User: The target is the sulfur reduction protein DsrE from Oscillospiraceae.

Target sequence: MKVLYHVDQVEAWQLAAGNALNMEEYCRREEVPCQMEIVANGPAVKGLVEPAAPYLSALAELAQGGTVVAACQNALRANQIDPQRLPGFVRVVPAGVVEIAQRQEEGFSYIKP

Starting nanobody, numbered sequentially along the chain: QVQLQESGGGLVQPGGSLRLSCTASESLLRIFLMGWYRQISGKERELVARILTVDGRPDYSDSVKGRFTITRDNTKNTVYLQMNSLKRGDTAVYYCNAQRYYRGERENIWGQGTQVTVSS

Co-folded model of the target and the binder:
């Protein structure tokens, strides 16, 4: 199971994190390999520097389980976010749309919560 | 670059206790996972305990559950490993470990290691 979640709005983070946790649980229960990535671009990168955001614990848990949480560097610049403000589980990628396209070329299913 | 400063360790009798500490040169929120691995002589390095720095959630190996406790202090950028009911099989070099993404790459940062010896 290869799944890519695309988050481009801050408001979608809670649902995206919940969907990814549900997928992880399904894969664990059904004993299927699980490979997931969550890519944030546009305004959604602001949600990764909100220290009280309730979904951050879920994202960190997913990352501990091997899920990649990626933030678009161009979106970080556009929103004036220093990458050093990001939680340590967040991977900065050069361009979010390139990451999304490359993962789909690798057979990831695209989900936009 | 994150640097790790370890302290604690030493010689203790079976049933005794020790406390290890590890201080990061950066905020724990910039670190993803932090904790300890150990290397028992003749074996590969294995997870002992680690903490998810965002919310303090711990993860323990089965061999130490109920005896060891990992905690954090975000104001001191420090994690602590309280080791109780120590057994001779806990004798090892304990390595502080921190993990994060930096410049798009996953980093593993290791301390120098701290000897713990359980012997009567």
């Amino acid at each position: 199971m290869k799944v890519l979640y695309h988050v481009d709005q801050v408001e979608a983070w809670q649902l995206a994190a919940g969907n990814a946790l549900n997928m992880e649980e399904y894969c664990r229960r059904e004993e299927v390999p699980c490979q997931m990535e969550i890519v944030a671009n546009g305004p959604a990168v602001k949600g990764l520097v909100e220290p009280a955001a309730p979904y951050l614990s879920a994202l960190a848990e997913l990352a501990q389980g091997g899920t990649v949480v990626a933030a678009c560097q161009n979106a970080l610049r556009a929103n004036q976010i220093d990458p050093q403000r990001l939680p340590g589980f967040v991977r900065v990628v050069p361009a979010g749309v390139v990451e999304i396209a490359q993962r789909q070329e690798e057979g990831f299913s695209y989900i936009k919560p | 670059q994150v640097q790790l400063q370890e302290s604690g360790g030493g010689l203790v009798q079976p049933g005794g206790s020790l406390r290890l500490s590890c201080t990061a040169s950066e905020s724990l929120l910039r670190i993803f996972l932090m904790g300890w691995y150990r290397q028992i002589s003749g074996k590969e390095r294995e997870l002992v305990a680690r903490i998810l720095t965002v919310d303090g959630r711990p993860d323990y190996s089965d061999s130490v559950k109920g005896r060891f406790t990992i905690t954090r202090d975000n104001t001191k950028n420090t994690v602590y490993l309280q080791m109780n009911s120590l057994k001779r099989g806990d004798t090892a070099v304990y390595y502080c470990n921190a993990q994060r993404y930096y410049r798009g790459e996953r980093e593993n940062i290791w301390g120098q290691g701290t000897q713990v010896t359980v012997s009567s």

All structures and binding effects here come from computation rather than measurement.

What happens with F32->L in CDR1 and L52->N in CDR2?

Model: This design is predicted to bind far worse than the start. Binder F32 lies against target A63, Q64, G88 and F89, and binder L52 against target A60. The variant has no reliable placement, so its contacts are unknown.

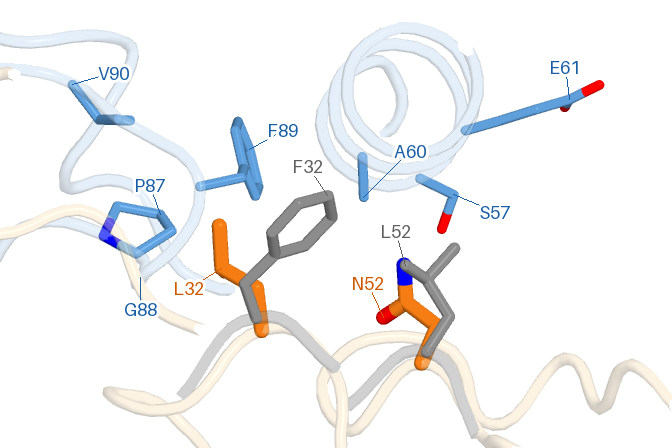
F32->L and L52->N overlaid on the earlier pose near target A60 and F89, with old side chains gray, new ones orange and target residues blue. In every panel, a dashed line is a polar contact in that particular model; the text goes by what most predictions agree on, which may be fewer bonds.

User: What about L29->F in CDR1 and Y101->W in CDR3?

Model: The pair is predicted to strengthen binding and is carried forward. Both positions keep their backbone hydrogen bonds to target G88. Binder F29 also reaches target P51, L56, L86 and P87, while W101 covers target F89, V90 and R91 as tyrosine does. Burying more nonpolar surface plausibly helps, though either substitution could contribute.

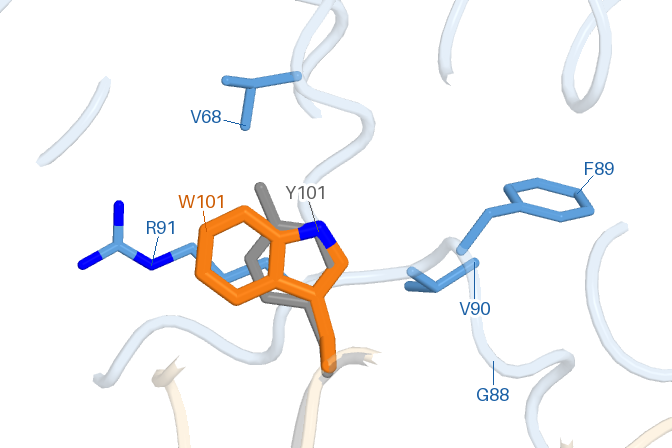
Y101->W beside target F89, V90 and R91.

User: And R30->S, F32->Y and R57->P?

Model: They greatly underperform the best design so far in silico. They remove the arginines that hydrogen-bond to target Q84's backbone and form a salt bridge with target E61, and add a hydroxyl to a packed ring. Without a dependable pose, the cause stays open.

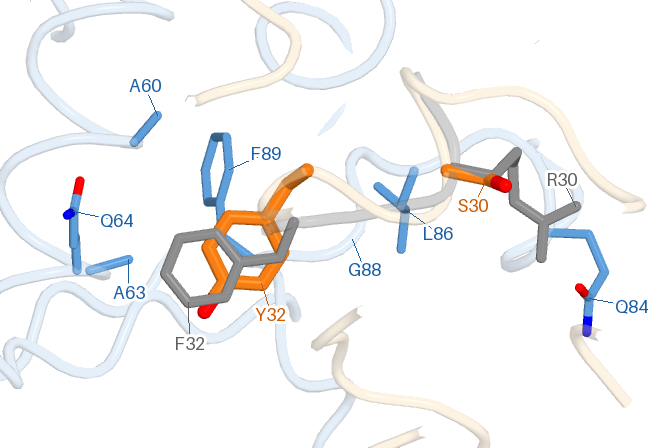
F32->Y and R30->S near target Q64, Q84 and F89.

User: How do D55->S and R57->K in CDR2 fare?

Model: This design is predicted to bind better and becomes the best design so far. Serine keeps the contact with target S57, and lysine preserves the salt bridge to target E61 while resting against it. Binder L52 also reaches E61, though binder G104 loses its hydrogen bond to target R91. Removing a negative charge near a glutamate may help.

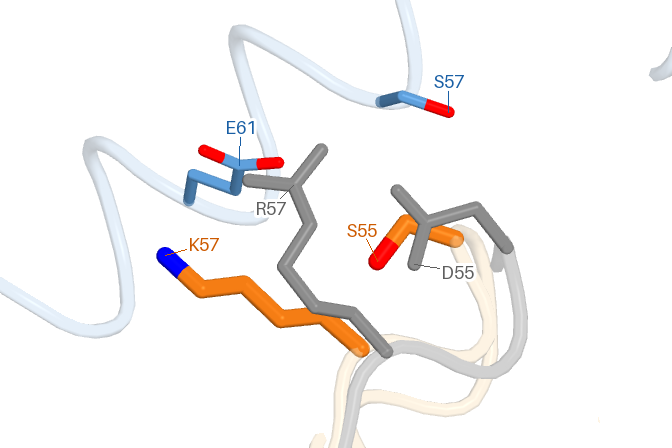
R57->K and D55->S beside target S57 and E61.

User: What if F32->L comes with V54->L?

Model: Predicted binding weakens. Binder L32 gains target A60 but gives up Q64 and G88, while L54 in CDR2 keeps target A60 and F89 but loses L56. Binder S55 and K57 also lose packing against the target helix.

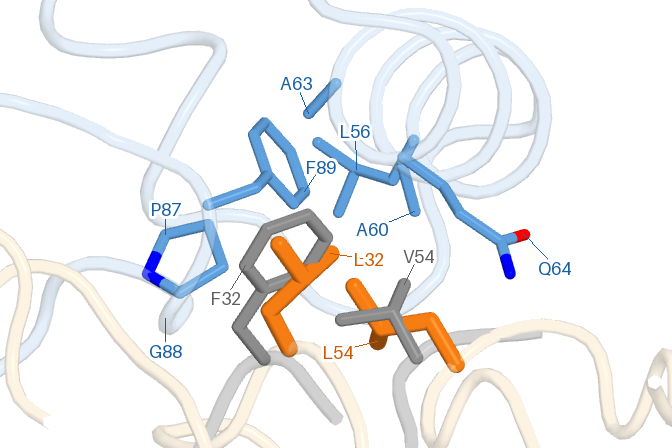
F32->L and V54->L near target L56, A60 and F89.

User: And F32->L with L52->N and P58->A?

Model: Predicted binding is about unchanged, so these are not kept. Binder L32 again trades target Q64 and G88 for A60. Binder N52 hydrogen-bonds to target Q64 and A60's backbone, and binder S55 and D59 bond to target E61 and Q64, respectively. These gains may offset lost packing. Neither residue at binder position 58 makes a lasting contact.

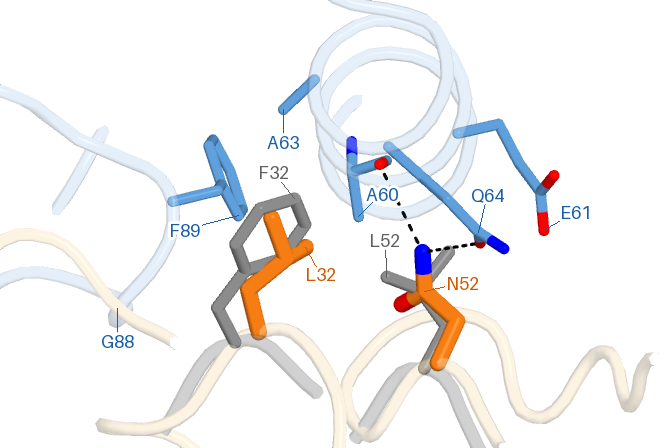
F32->L and L52->N near target A60, E61 and Q64.

User: What do R30->Q and I31->E do in CDR1?

Model: They are predicted to weaken binding sharply, and no trustworthy pose emerges. Binder I31 only grazes target G88, whereas binder R30 bonds to target Q84's backbone. Glutamine may be too short for that bond, or the more negative loop may fit poorly.

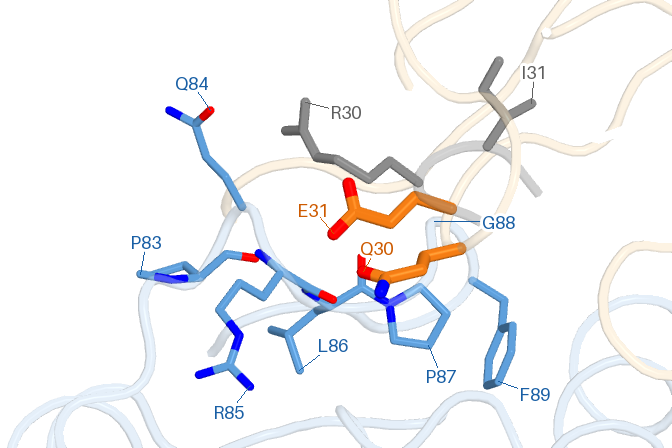
R30->Q and I31->E overlaid on the earlier pose near target Q84 and G88.

User: How about F29->D with I31->E?

Model: The design is predicted to bind much worse and cannot be placed with confidence. Binder F29 normally covers target P51, L56 and P87, a nonpolar patch where aspartate would probably be costly to bury. The added glutamate may share the blame.

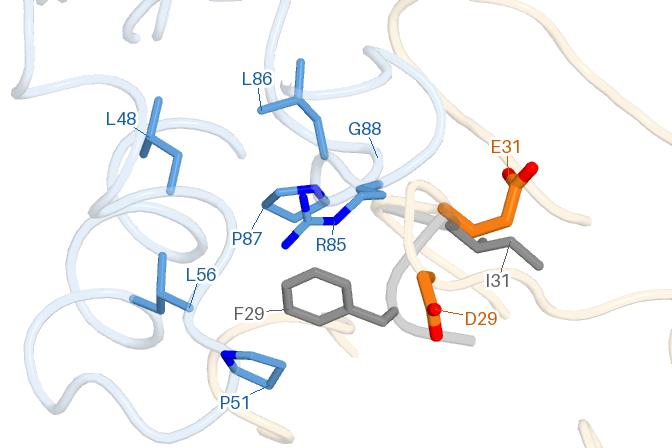
F29->D and I31->E overlaid on the earlier pose near target P51, L56 and P87.

User: What comes of R30->G, S55->G and G104->M?

Model: In silico, this design underperforms by a wide margin. Binder G30 loses the hydrogen bond and packing with target Q84, and G55 scarcely reaches target S57. Glycines may also loosen the loops. Binder M104 in CDR3 gains target P94, apparently too little to compensate.

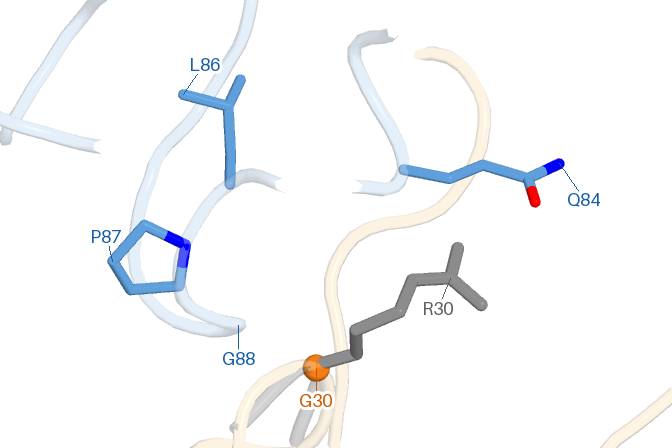
R30->G near target Q84, L86 and G88.

User: And R30->L, L33->Q and W101->E?

Model: Much weaker binding is predicted. Binder L30 touches target R85, but its side chain cannot replace arginine's hydrogen bond, and binder Q33 nearly loses target Q64. Binder E101 keeps the backbone bond to target G88 and swaps packing against target R91 for a salt bridge, which does not rescue the combination.

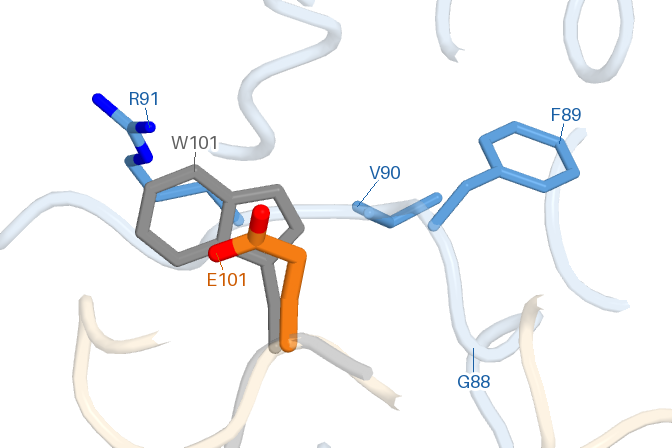
W101->E beside target F89, V90 and R91.

User: What about F32->I, R50->K and S55->G?

Model: This design is predicted to bind far worse. Binder I32, smaller and branched near the backbone, loses target A63 and Q64. Binder G55 slips from target S57, while position 50 stays marginal. Binder R30 gains a bond to target L86's backbone, but CDR3 loosens: R100 leaves target G88, and W101 loses its backbone bond there and its contact with target V90.

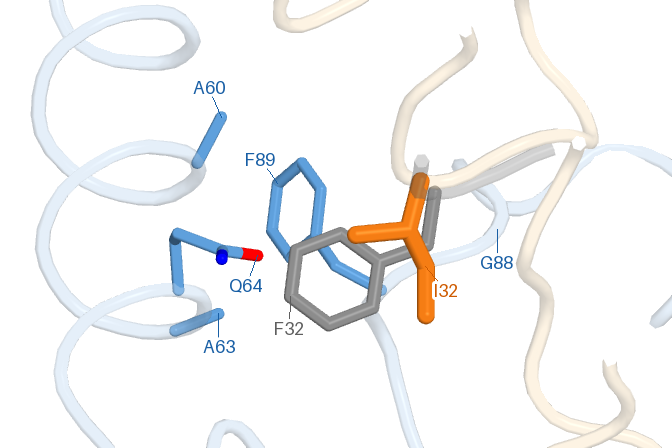
F32->I near target A63, Q64 and F89.

User: How do I31->F, F32->H and R100->M compare?

Model: They underperform heavily in silico. Binder F31 remains peripheral, and M100 largely loses arginine's contact with target G88. Binder H32 also leaves G88 but hydrogen-bonds to the target backbone at A60 and Q64, and binder R30 gains a backbone bond to target G88. Burying a polar ring may be costly, but the contacts do not readily explain so large a drop.

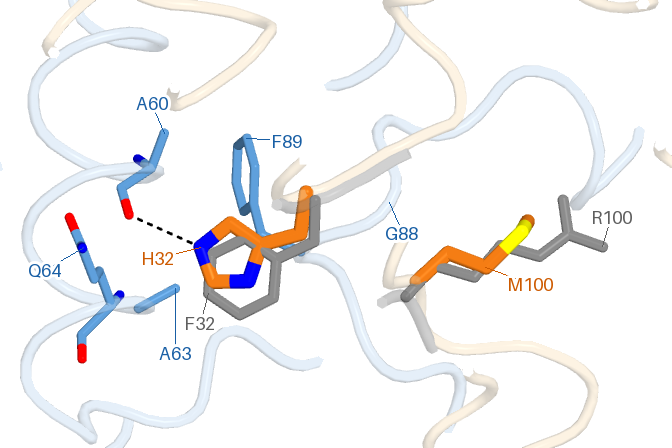
F32->H and R100->M near target A60, Q64 and G88.

User: What happens with L52->F and R100->Y?

Model: The pair is predicted to weaken binding greatly. Binder L52 sits against target A60 and E61, and binder R100 against target G88. Rigid rings might crowd these sites, though there is no reliable pose to confirm it.

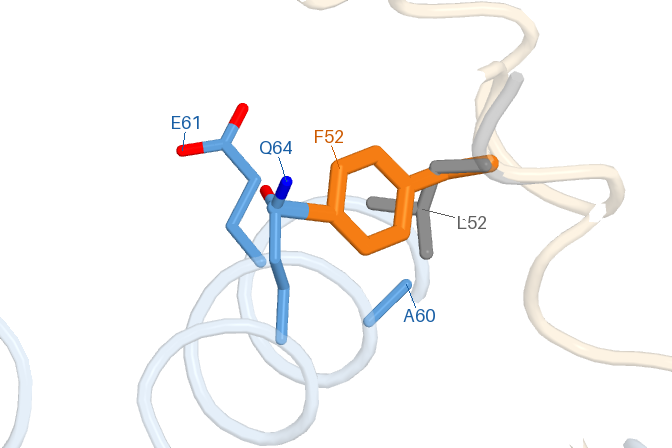
L52->F near target A60, E61 and Q64.

User: And F32->L, L52->N and V54->L together?

Model: This design outperforms the best design so far in silico, and all three substitutions are kept. Both new leucines contact target A60 and F89. Binder N52 hydrogen-bonds to target E61, Q64 and the A60 backbone, which leucine's side chain cannot do, and binder S55 settles against target E61.

F32->L with V54->L alone underperforms in silico, so L52->N makes the difference here, probably through those bonds. Context matters, since F32->L with L52->N is predicted to bind far worse on the starting nanobody.

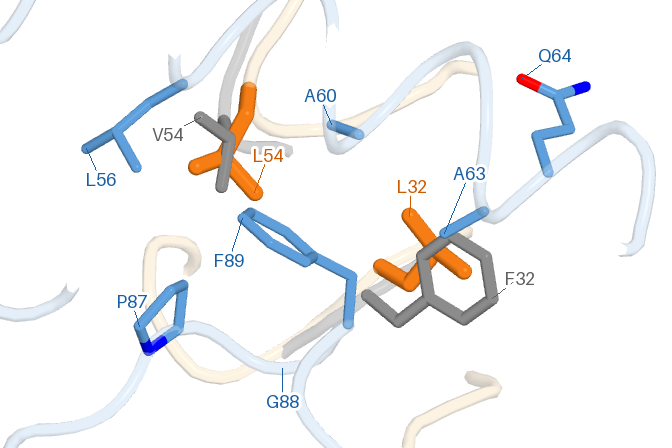
F32->L and V54->L near target A60, A63 and F89.

User: What do F29->Q, I31->N and W101->E do?

Model: They are predicted to weaken binding severely, leaving no credible pose. Polar side chains replace the peripheral binder I31 and the rings covering the target patches around P51 and F89. Lost nonpolar burial is a likely cause.

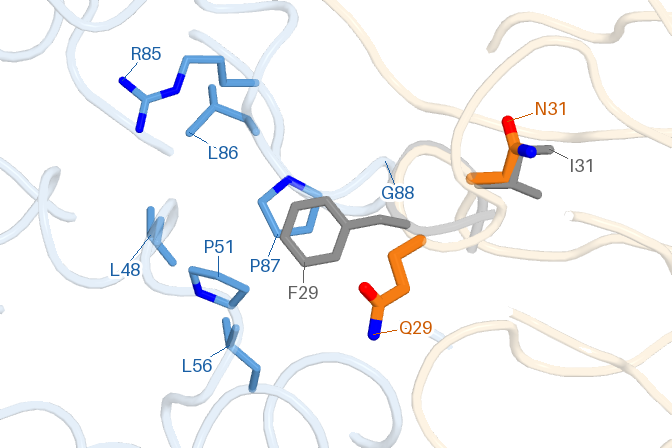
F29->Q and I31->N near target P51, L56 and P87.

User: How about L33->N, R50->Y and W101->Y?

Model: This design is predicted to bind worse. Binder N33 adds a hydrogen bond to target Q64 and binder Y50 now leans on it, but binder N52 loses its own bond there, suggesting competition. Binder L32 also loses target A60, while Y101 keeps tryptophan's contacts.

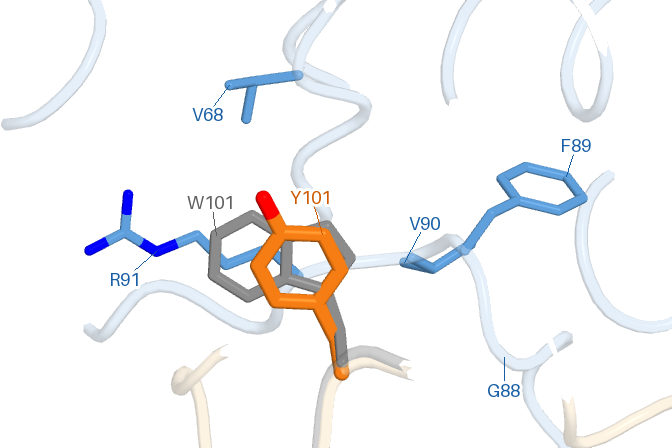
W101->Y beside target F89, V90 and R91.

User: And N52->L with W101->Y?

Model: These reversions underperform markedly in silico. Binder L52 still touches target A60, E61 and Q64 but without hydrogen bonds, and binder S55 loses its packing against E61. Tyrosine has the same partners as tryptophan, so the lost bonds are the more visible explanation, though the smaller ring may also matter.

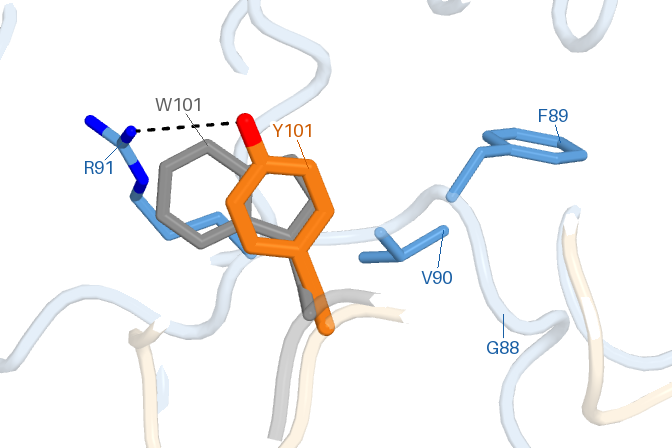
W101->Y near target G88, F89 and R91.

User: What happens with L33->V, N52->T and S55->P?

Model: The design is predicted to bind far worse, with no dependable placement. The substitutions replace binder residues that engage target A60, E61 and Q64. Valine and threonine may lack the reach, and proline has no hydroxyl to bond with target E61.

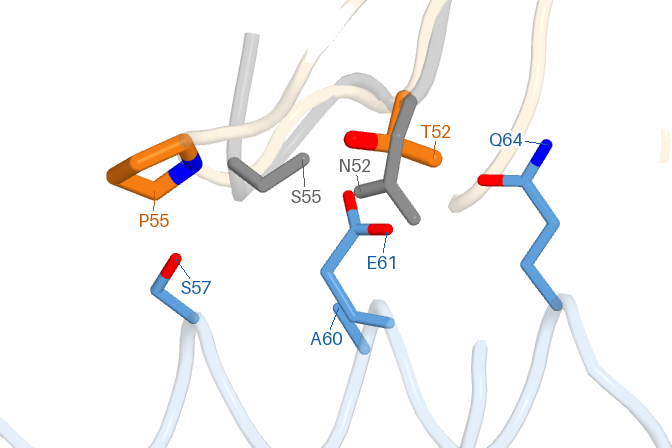
N52->T and S55->P overlaid on the earlier pose near target A60, E61 and Q64.

User: Which design is best overall?

Model: The one carrying L29->F, F32->L, L52->N, V54->L, D55->S, R57->K and Y101->W. It is predicted to bind far better than the start, with a confidently modelled interface.

Final sequence: QVQLQESGGGLVQPGGSLRLSCTASESLFRILLMGWYRQISGKERELVARINTLSGKPDYSDSVKGRFTITRDNTKNTVYLQMNSLKRGDTAVYYCNAQRWYRGERENIWGQGTQVTVSS

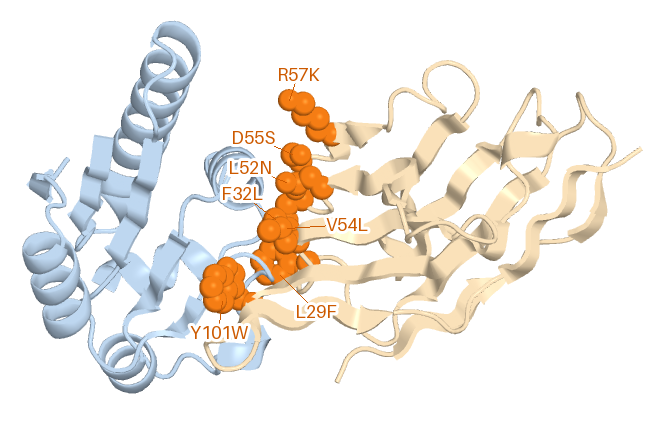
The final complex, with the target pale blue, the binder pale orange and side chains that differ from the start as orange spheres.

User: What does this target want from a binder?

Model: The predictions favor aromatic residues at binder positions 29 and 101, both with backbone bonds to target G88. F29 covers target P51, L56, L86 and P87, and W101 lies along target F89, V90 and R91. They also favor keeping binder R30 for target Q84 and binder R100 for target G88.

Along the target helix, they favor binder leucines at 32 and 54 over target A60 and F89, provided binder N52 is there to hydrogen-bond with the helix. Binder L33 rests on target Q64, while the small, polar S55 and positive K57 meet target E61.

They disfavor designs with polar replacements for binder F29, acidic residues in CDR1 or at 101, glycine or proline at CDR2 contacts, or extra partners competing for target Q64. Most of this evidence comes from combined substitutions, so it supports these residues as a set more firmly than one by one.